# Nanobody mutations at the surface of a DUF4180 protein

The target is a DUF4180 domain-containing protein from Alphaproteobacteria.

Target sequence: MSTYTLPAAGPPIATEDDARDVVGDALGQGAELVVIPVERLSPDFFRLGTGLAGAVLQKFTNYRLRVAIVGDISAYAAKSAPLRDFVRESNRRGEVRFLASEAEL

Starting nanobody: QVQLQESGGGLVQAGGSLRLSCAASGYSVSLLIVGWYRQAPGKEREFVAAISVSGDTVYADSVKGRFTISRDNAKNTVYLQMNSLKPEDTAVYYCAAIRSSGDRRYYWGQGTQVTVSS

This is the structural model for those sequences.
């Protein structure tokens, strides 16, 4: 399985256009899995009412790219029952996974 | 078995236009995610554009605003309309597909040459 891992340093993914650029890079490498460090995601991604998580993640699933979001989201999850529910369901389905570390891949 | 056949390549002057076709057989293009890739001599293959089954599109920055990908389900064909062509667009263009479900294998065409003269 080919994997494209974004570096932790870099501009945040804050729009659908940002996600589209990552999808293009992944497709260019023939990747099947994209690994996104939490620090590469806009904080608005974790505020489900913004709609950003849905918009960004749909871009990846449209092209059959699996996603692993790697890092500590406990501060976000502590404040948001909808986010906790979203993360639980996302992990259960397995196409988009929230993981504490790359070791869990 | 998805089979893809590119056509429409050729020689064109800078600023000109070409339309590439990717005809699919053995499978409905309506169930495929289809992309265009290109490879210039001595370079790695690079992504150009893709279209999902829902009609969502993605473009490489180098072609955004100049190239348009589209799908015609009745003809089982995906197109790449290339406008405002530059010598840097010179390459062999390949279409590639992956099924929307099941097998994640990429299916590749044979390629069509595009040459843009200055």

The site is largely helical, with adjoining loops. The target offers a nonpolar patch (V23, G24, L27, G28 and Y63) alongside polar N62, basic R20, K59, R64 and R66, and acidic D21 and E95.

Numbering runs sequentially along each chain, with no antibody scheme. Each variant mutates the parent, the best nanobody so far, within its binding loops (CDR1 to CDR3). All structures and binding effects are computed rather than measured, and may be mistaken.

## 1. S52L

What happens when leucine replaces S52 in CDR2?

Result: Computed binding goes down sharply. The parent's serine rests against target N62 and Y63, whereas the variant has no reliable bound position. Leucine is probably too bulky for this space.

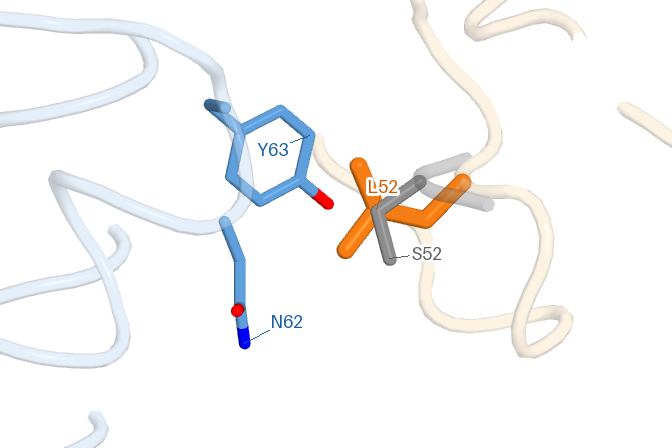
S52L beside target N62 and Y63, with the old side chain gray, the new one orange and target residues blue. These views use one predicted model apiece and draw its polar contacts as dashes; a bond that most other predictions lack is treated as absent in the text.

## 2. S100P and R104K

How does CDR3 respond to S100P with R104K?

Result: Computed binding goes down. Binder R104 lies against target R64 and R66, hydrogen-bonds to the R64 backbone and forms a salt bridge with E95. Lysine trades these for a bridge to target E32, while position 100 only grazes R64 either way. Arginine's flat, branched tip may matter beyond its charge, though proline could also contribute.

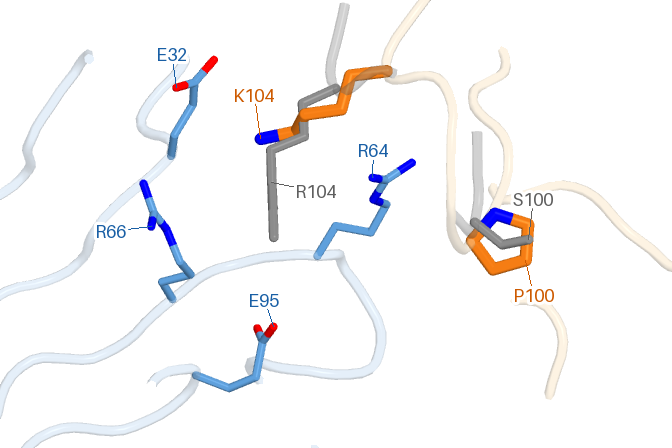
R104K and S100P with target E32, R64, R66 and E95.

## 3. A50F and D56P

What follows from pairing A50F with D56P in CDR2?

Result: Computed binding falls steeply. In the parent, both residues contact target Y63, and D56 also forms a salt bridge with target K59. The variant cannot be placed with confidence. Crowding by phenylalanine and loss of aspartate's polar bonds are both plausible causes.

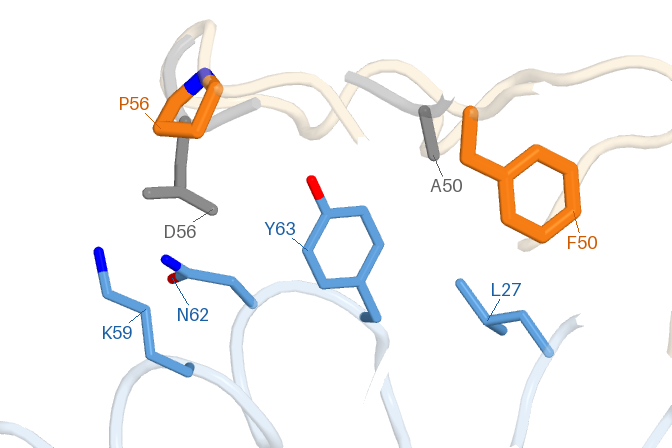
D56P and A50F with target L27, K59, N62 and Y63.

## 4. D56R and Y59K

What do two basic substitutions, D56R and Y59K, do?

Result: Computed binding goes far down, and no dependable complex emerges. Binder Y59 has no lasting target contact to lose, but D56 pairs with target K59. Arginine may turn that attraction into repulsion, although neither mutation is tested alone.

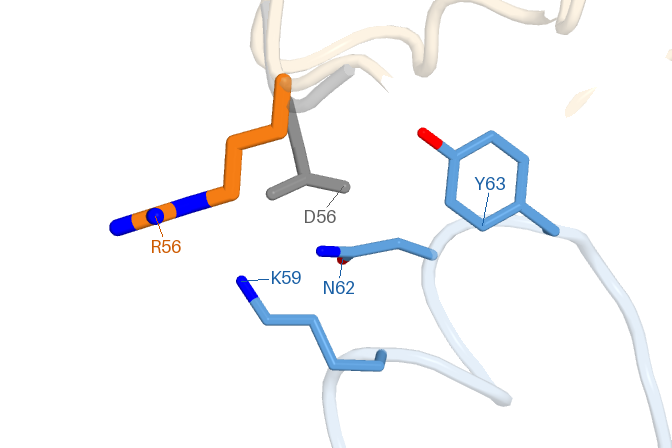
D56R with target K59, N62 and Y63.

## 5. G102M and D103N

How does the nanobody fare with G102M and D103N?

Result: There is a large drop in computed binding. Both positions lose their backbone hydrogen bonds to target R64, as does binder R99. New bonds, including one from binder S100 to R64, apparently fail to compensate. CDR3 may be settling differently around this arginine.

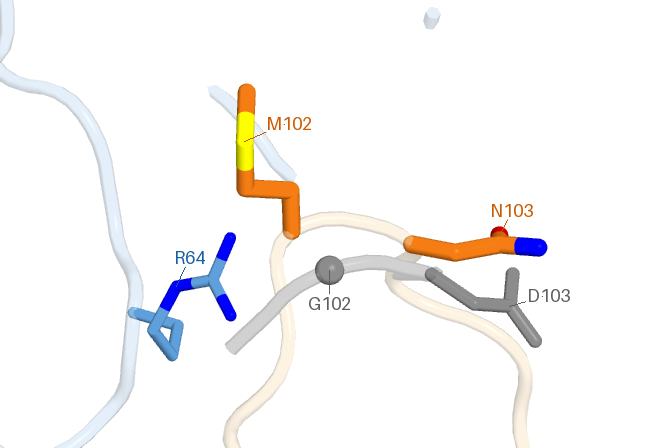
G102M and D103N with target R64.

## 6. A50W

What is the effect of A50W alone?

Result: Computed binding goes down heavily. Tryptophan keeps alanine's contact with target Y63 and also reaches L27, but the binder's framework residue F47 loses its own contact with L27. The large ring seems to displace existing packing.

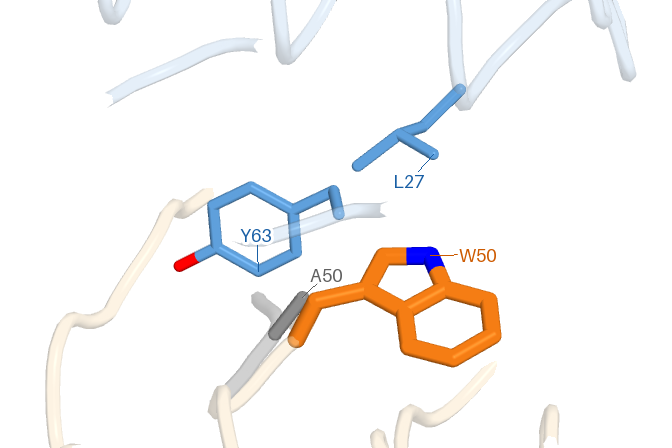
A50W with target L27 and Y63.

## 7. S52W and S101Q

Which way do S52W and S101Q move the prediction?

Result: Computed binding drops sharply, with no trustworthy bound arrangement. In the parent, S101 only brushes target R64, while S52 sits against N62 and Y63. Bulk at 52 is the likelier cause, given the similar result with leucine alone.

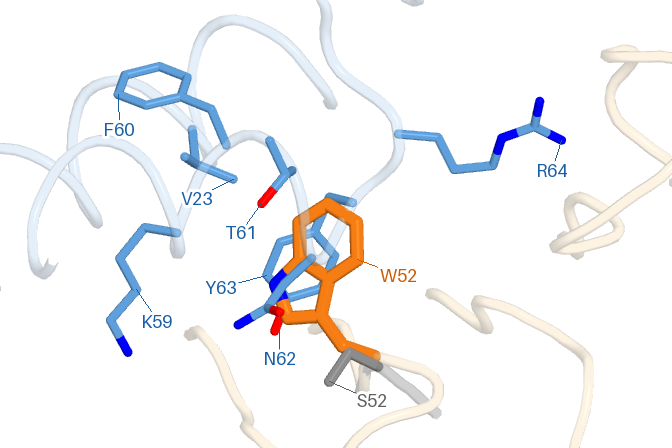
S52W overlaid on the parent's pose, near target K59, N62, Y63 and R64.

## 8. V58S and S101H

What comes of combining V58S with S101H?

Result: Computed binding ends up far lower. Binder V58 presses against target R20 and Y63. Serine still touches Y63 and adds backbone-mediated hydrogen bonds to both, but loses the packing against R20. Position 101 remains marginal, suggesting that polar bonds substitute poorly for nonpolar bulk at 58.

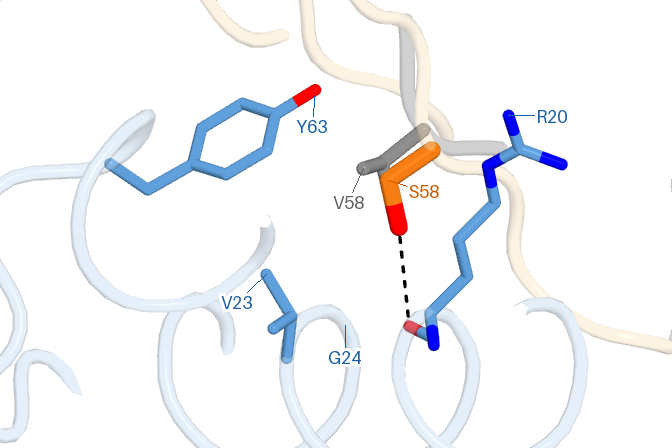
V58S with target R20, V23, G24 and Y63.

## 9. D56Y and S100P

How does a variant with D56Y and S100P compare?

Result: Computed binding goes down steeply, and the variant's placement is uncertain. Tyrosine cannot reproduce the salt bridge from binder D56 to target K59, which may explain the fall. S100P also appears in variant 2 and may share the blame.

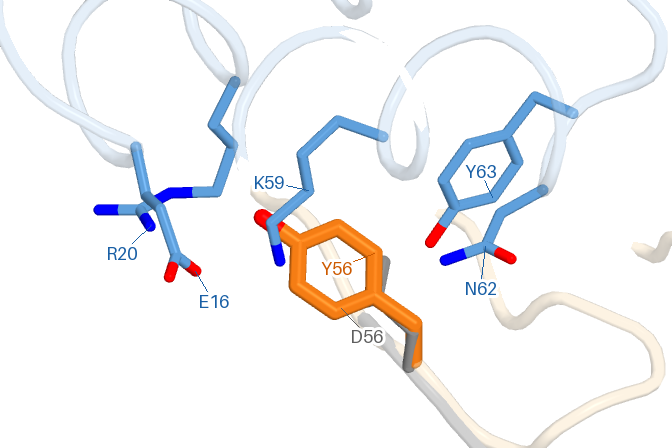
D56Y overlaid on the parent's pose, near target R20, K59, N62 and Y63.

## 10. G102D and R104Y

What happens when CDR3 takes G102D and R104Y?

Result: Computed binding falls a long way. Tyrosine lies against target E32, R64 and R66 but lacks arginine's bridge to E95 and its bond to the R64 backbone. Aspartate hardly meets R64 despite their opposite charges, and glycine's backbone bond is gone. Either loss could matter.

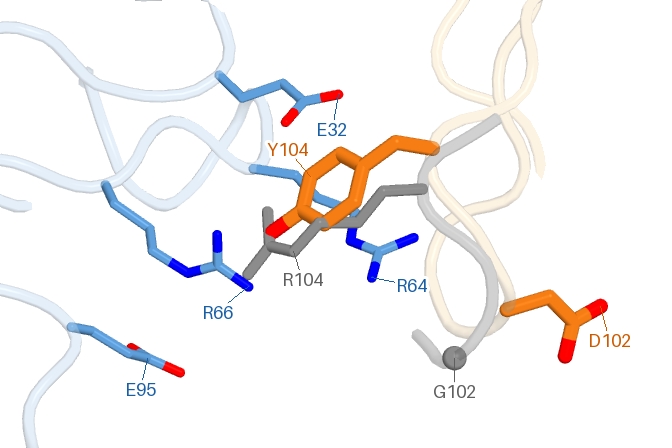
R104Y and G102D with target E32, R64, R66 and E95.

## 11. S52A and S54D

What do S52A and S54D do together in CDR2?

Result: Computed binding goes up, and this variant becomes the parent. Alanine stays against target Y63 but leaves N62. Aspartate hydrogen-bonds to N62, which binder S54 only skims, and binder I98 now packs against target R64. The new bond plausibly helps, but neither mutation can be credited separately.

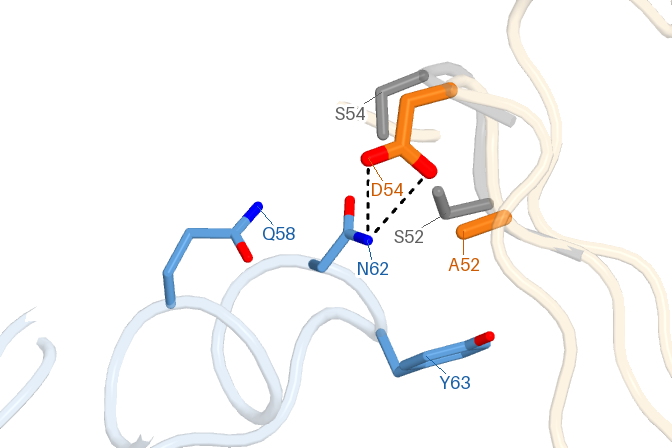
S52A and S54D with target Q58, N62 and Y63.

## 12. A52V and R104M

How does this parent respond to A52V and R104M?

Result: Computed binding goes down sharply. Methionine retains only arginine's packing against target R64. Valine still meets target Y63, but binder A50 loses that contact and D54 loses its bond to target N62. Even modest extra bulk at 52 may disturb its neighbors.

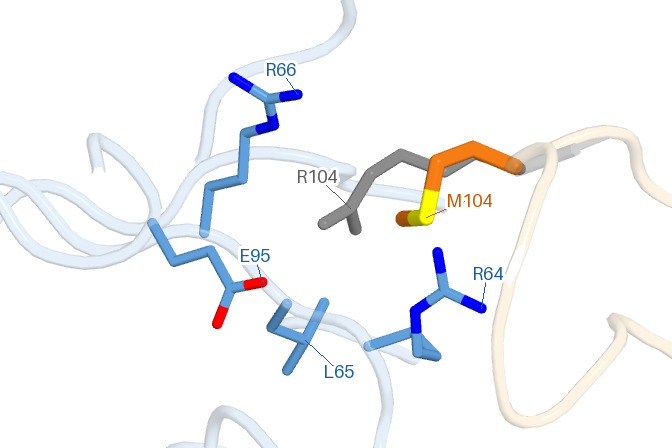
R104M with target R64, L65, R66 and E95.

## 13. I98T and R104G

What follows from I98T with R104G?

Result: Computed binding declines. Both smaller residues scarcely reach target R64, and the bridge to E95 disappears. Binder T57 also loses backbone bonds to target R20 and Y63, so the disturbance appears to spread beyond CDR3.

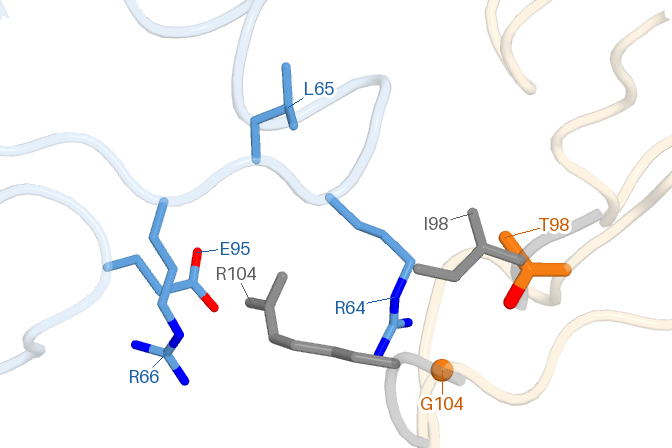
R104G and I98T with target R64, L65, R66 and E95.

## 14. T57A and G102I

What is the combined effect of T57A and G102I?

Result: Computed binding drops greatly. Position 57 loses backbone hydrogen bonds to target R20 and Y63, and position 102 loses its bond to R64. Side chains influence loop shape, which may be how these mutations break bonds made by the backbone.

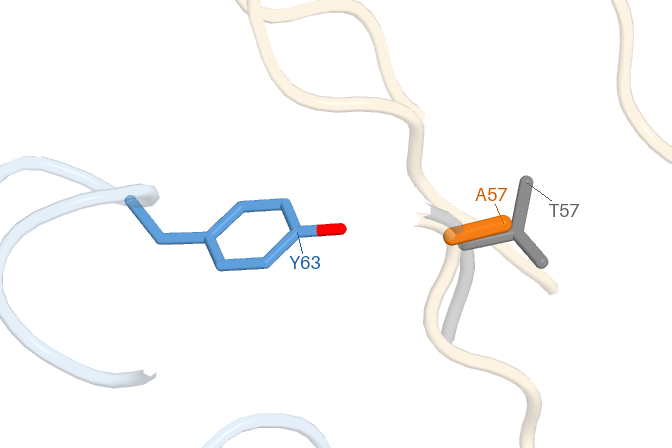
T57A with target Y63.

## 15. I33F

What happens when CDR1 takes I33F?

Result: Computed binding goes far down. Isoleucine nestles against target Y63 and R64, whereas phenylalanine contacts L27 and Y63. Both are hydrophobic, so shape and the lost R64 contact probably make the difference.

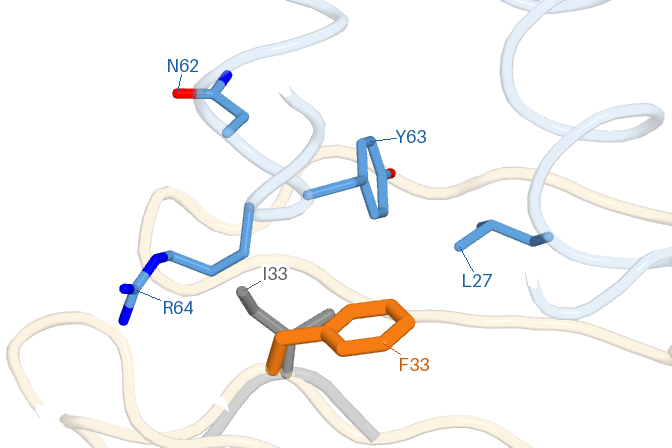
I33F with target L27, N62, Y63 and R64.

## 16. Y106R

How does Y106R in CDR3 fare?

Result: Computed binding rises, and the mutation is carried forward. Tyrosine lightly touches target L27 and A31, and arginine is just as peripheral near L27 and G30. Binder T57 loses its backbone bond to target R20. These contacts do not explain the gain.

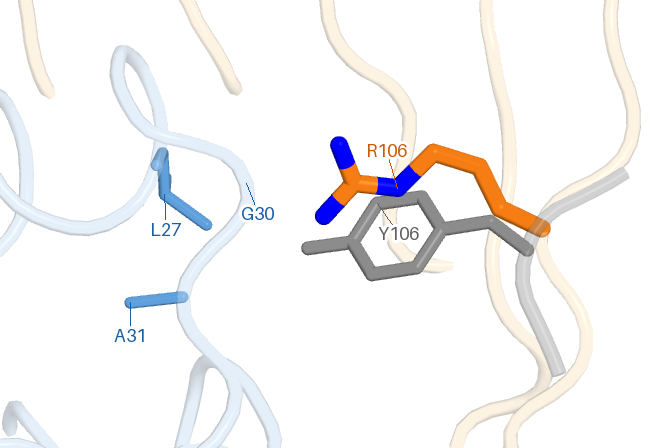
Y106R with target L27, G30 and A31.

## 17. S101E and G102E

What do two acidic substitutions, S101E and G102E, do?

Result: Computed binding goes down. Position 101 still grazes target R64, and 102 keeps its backbone bond to it, so the contacts leave the decline unexplained. Neither glutamate forms a salt bridge with that arginine.

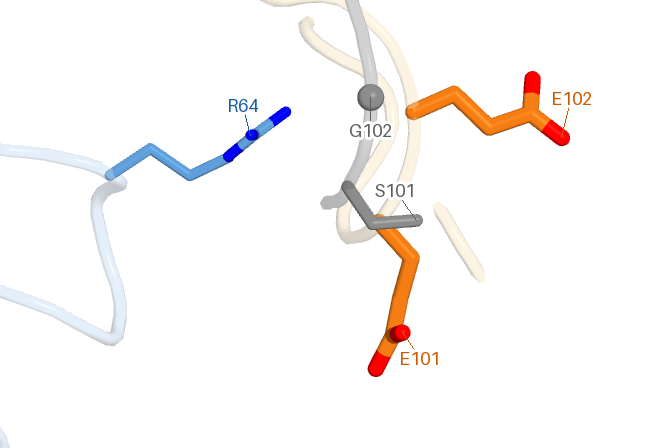
G102E and S101E with target R64.

## 18. T57Q and V58I

How does CDR2 respond to T57Q with V58I?

Result: Computed binding goes up, giving a new parent. Isoleucine keeps valine's contacts with target R20 and Y63 and adds V23, while position 57 loses its backbone bond to Y63. Binder Y37 gains packing against target L27 and G28, and binder R106 bonds to the L27 backbone. Fuller coverage of the nonpolar patch may be responsible, though the mutations are not tested apart.

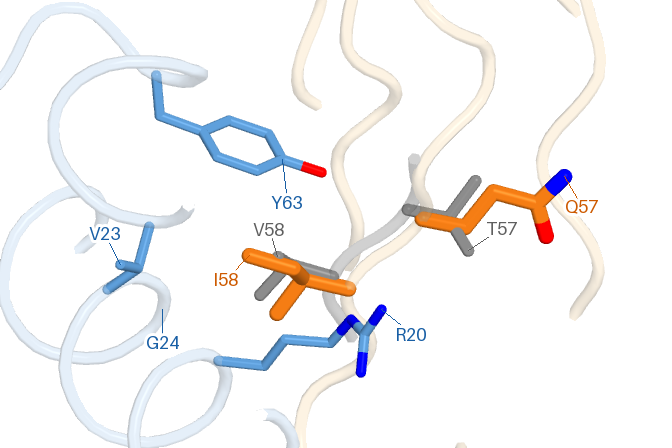
V58I and T57Q with target R20, V23, G24 and Y63.

## 19. D54T

What is the effect of D54T alone?

Result: Computed binding falls. Threonine loses aspartate's hydrogen bond to target N62, and the binder's Y37 and I98 lose packing against target G28 and R64, respectively. This supports a contribution from aspartate in variant 11.

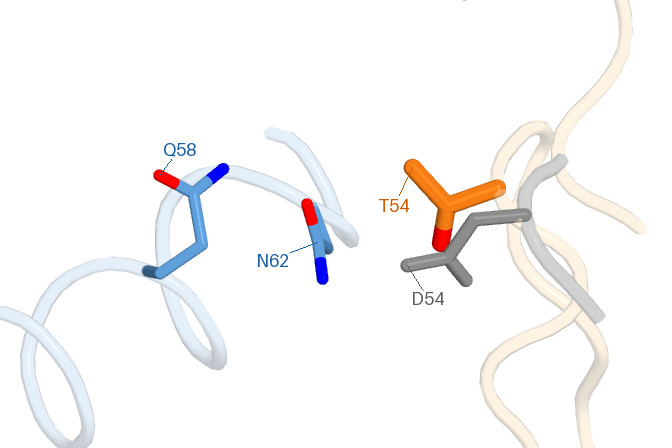
D54T with target Q58 and N62.

## What the predictions favor

Variant 18 is the best design overall. It carries S52A, S54D, T57Q, V58I and Y106R, with computed binding far above the starting nanobody's and a confidently modelled interface.

Final nanobody: QVQLQESGGGLVQAGGSLRLSCAASGYSVSLLIVGWYRQAPGKEREFVAAIAVDGDQIYADSVKGRFTISRDNAKNTVYLQMNSLKPEDTAVYYCAAIRSSGDRRRYWGQGTQVTVSS

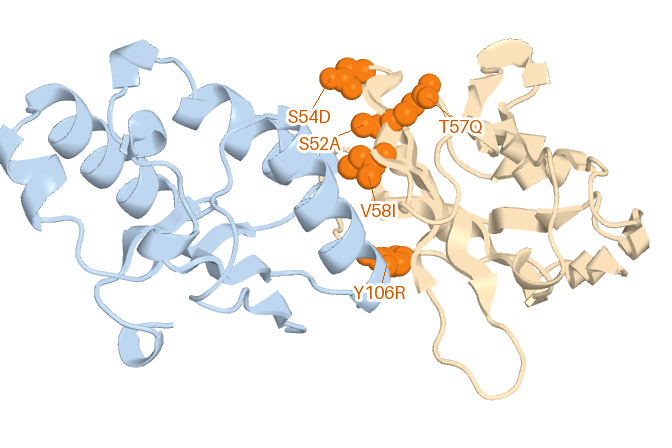
The final complex, with the target pale blue, the binder pale orange and side chains that differ from the start as orange spheres.

The predictions favor closely fitted nonpolar side chains around target Y63: isoleucine at binder positions 33 and 58, and small residues at 50 and 52. The binder's framework residues Y37 and F47, never mutated here, cover target L27.

Among polar residues, they favor binder D54 for target N62, and binder D56 for target R20, K59 and Y63. In CDR3, I98 and the backbones of R99 and G102 hold target R64, while R104 engages both R64 and E95. Arginine is also preferred to tyrosine at 106.

The predictions argue against bulk at 50 or 52 and phenylalanine at 33. They also discourage serine at 58 and replacing D56, G102 or R104, although that evidence comes entirely from paired mutations.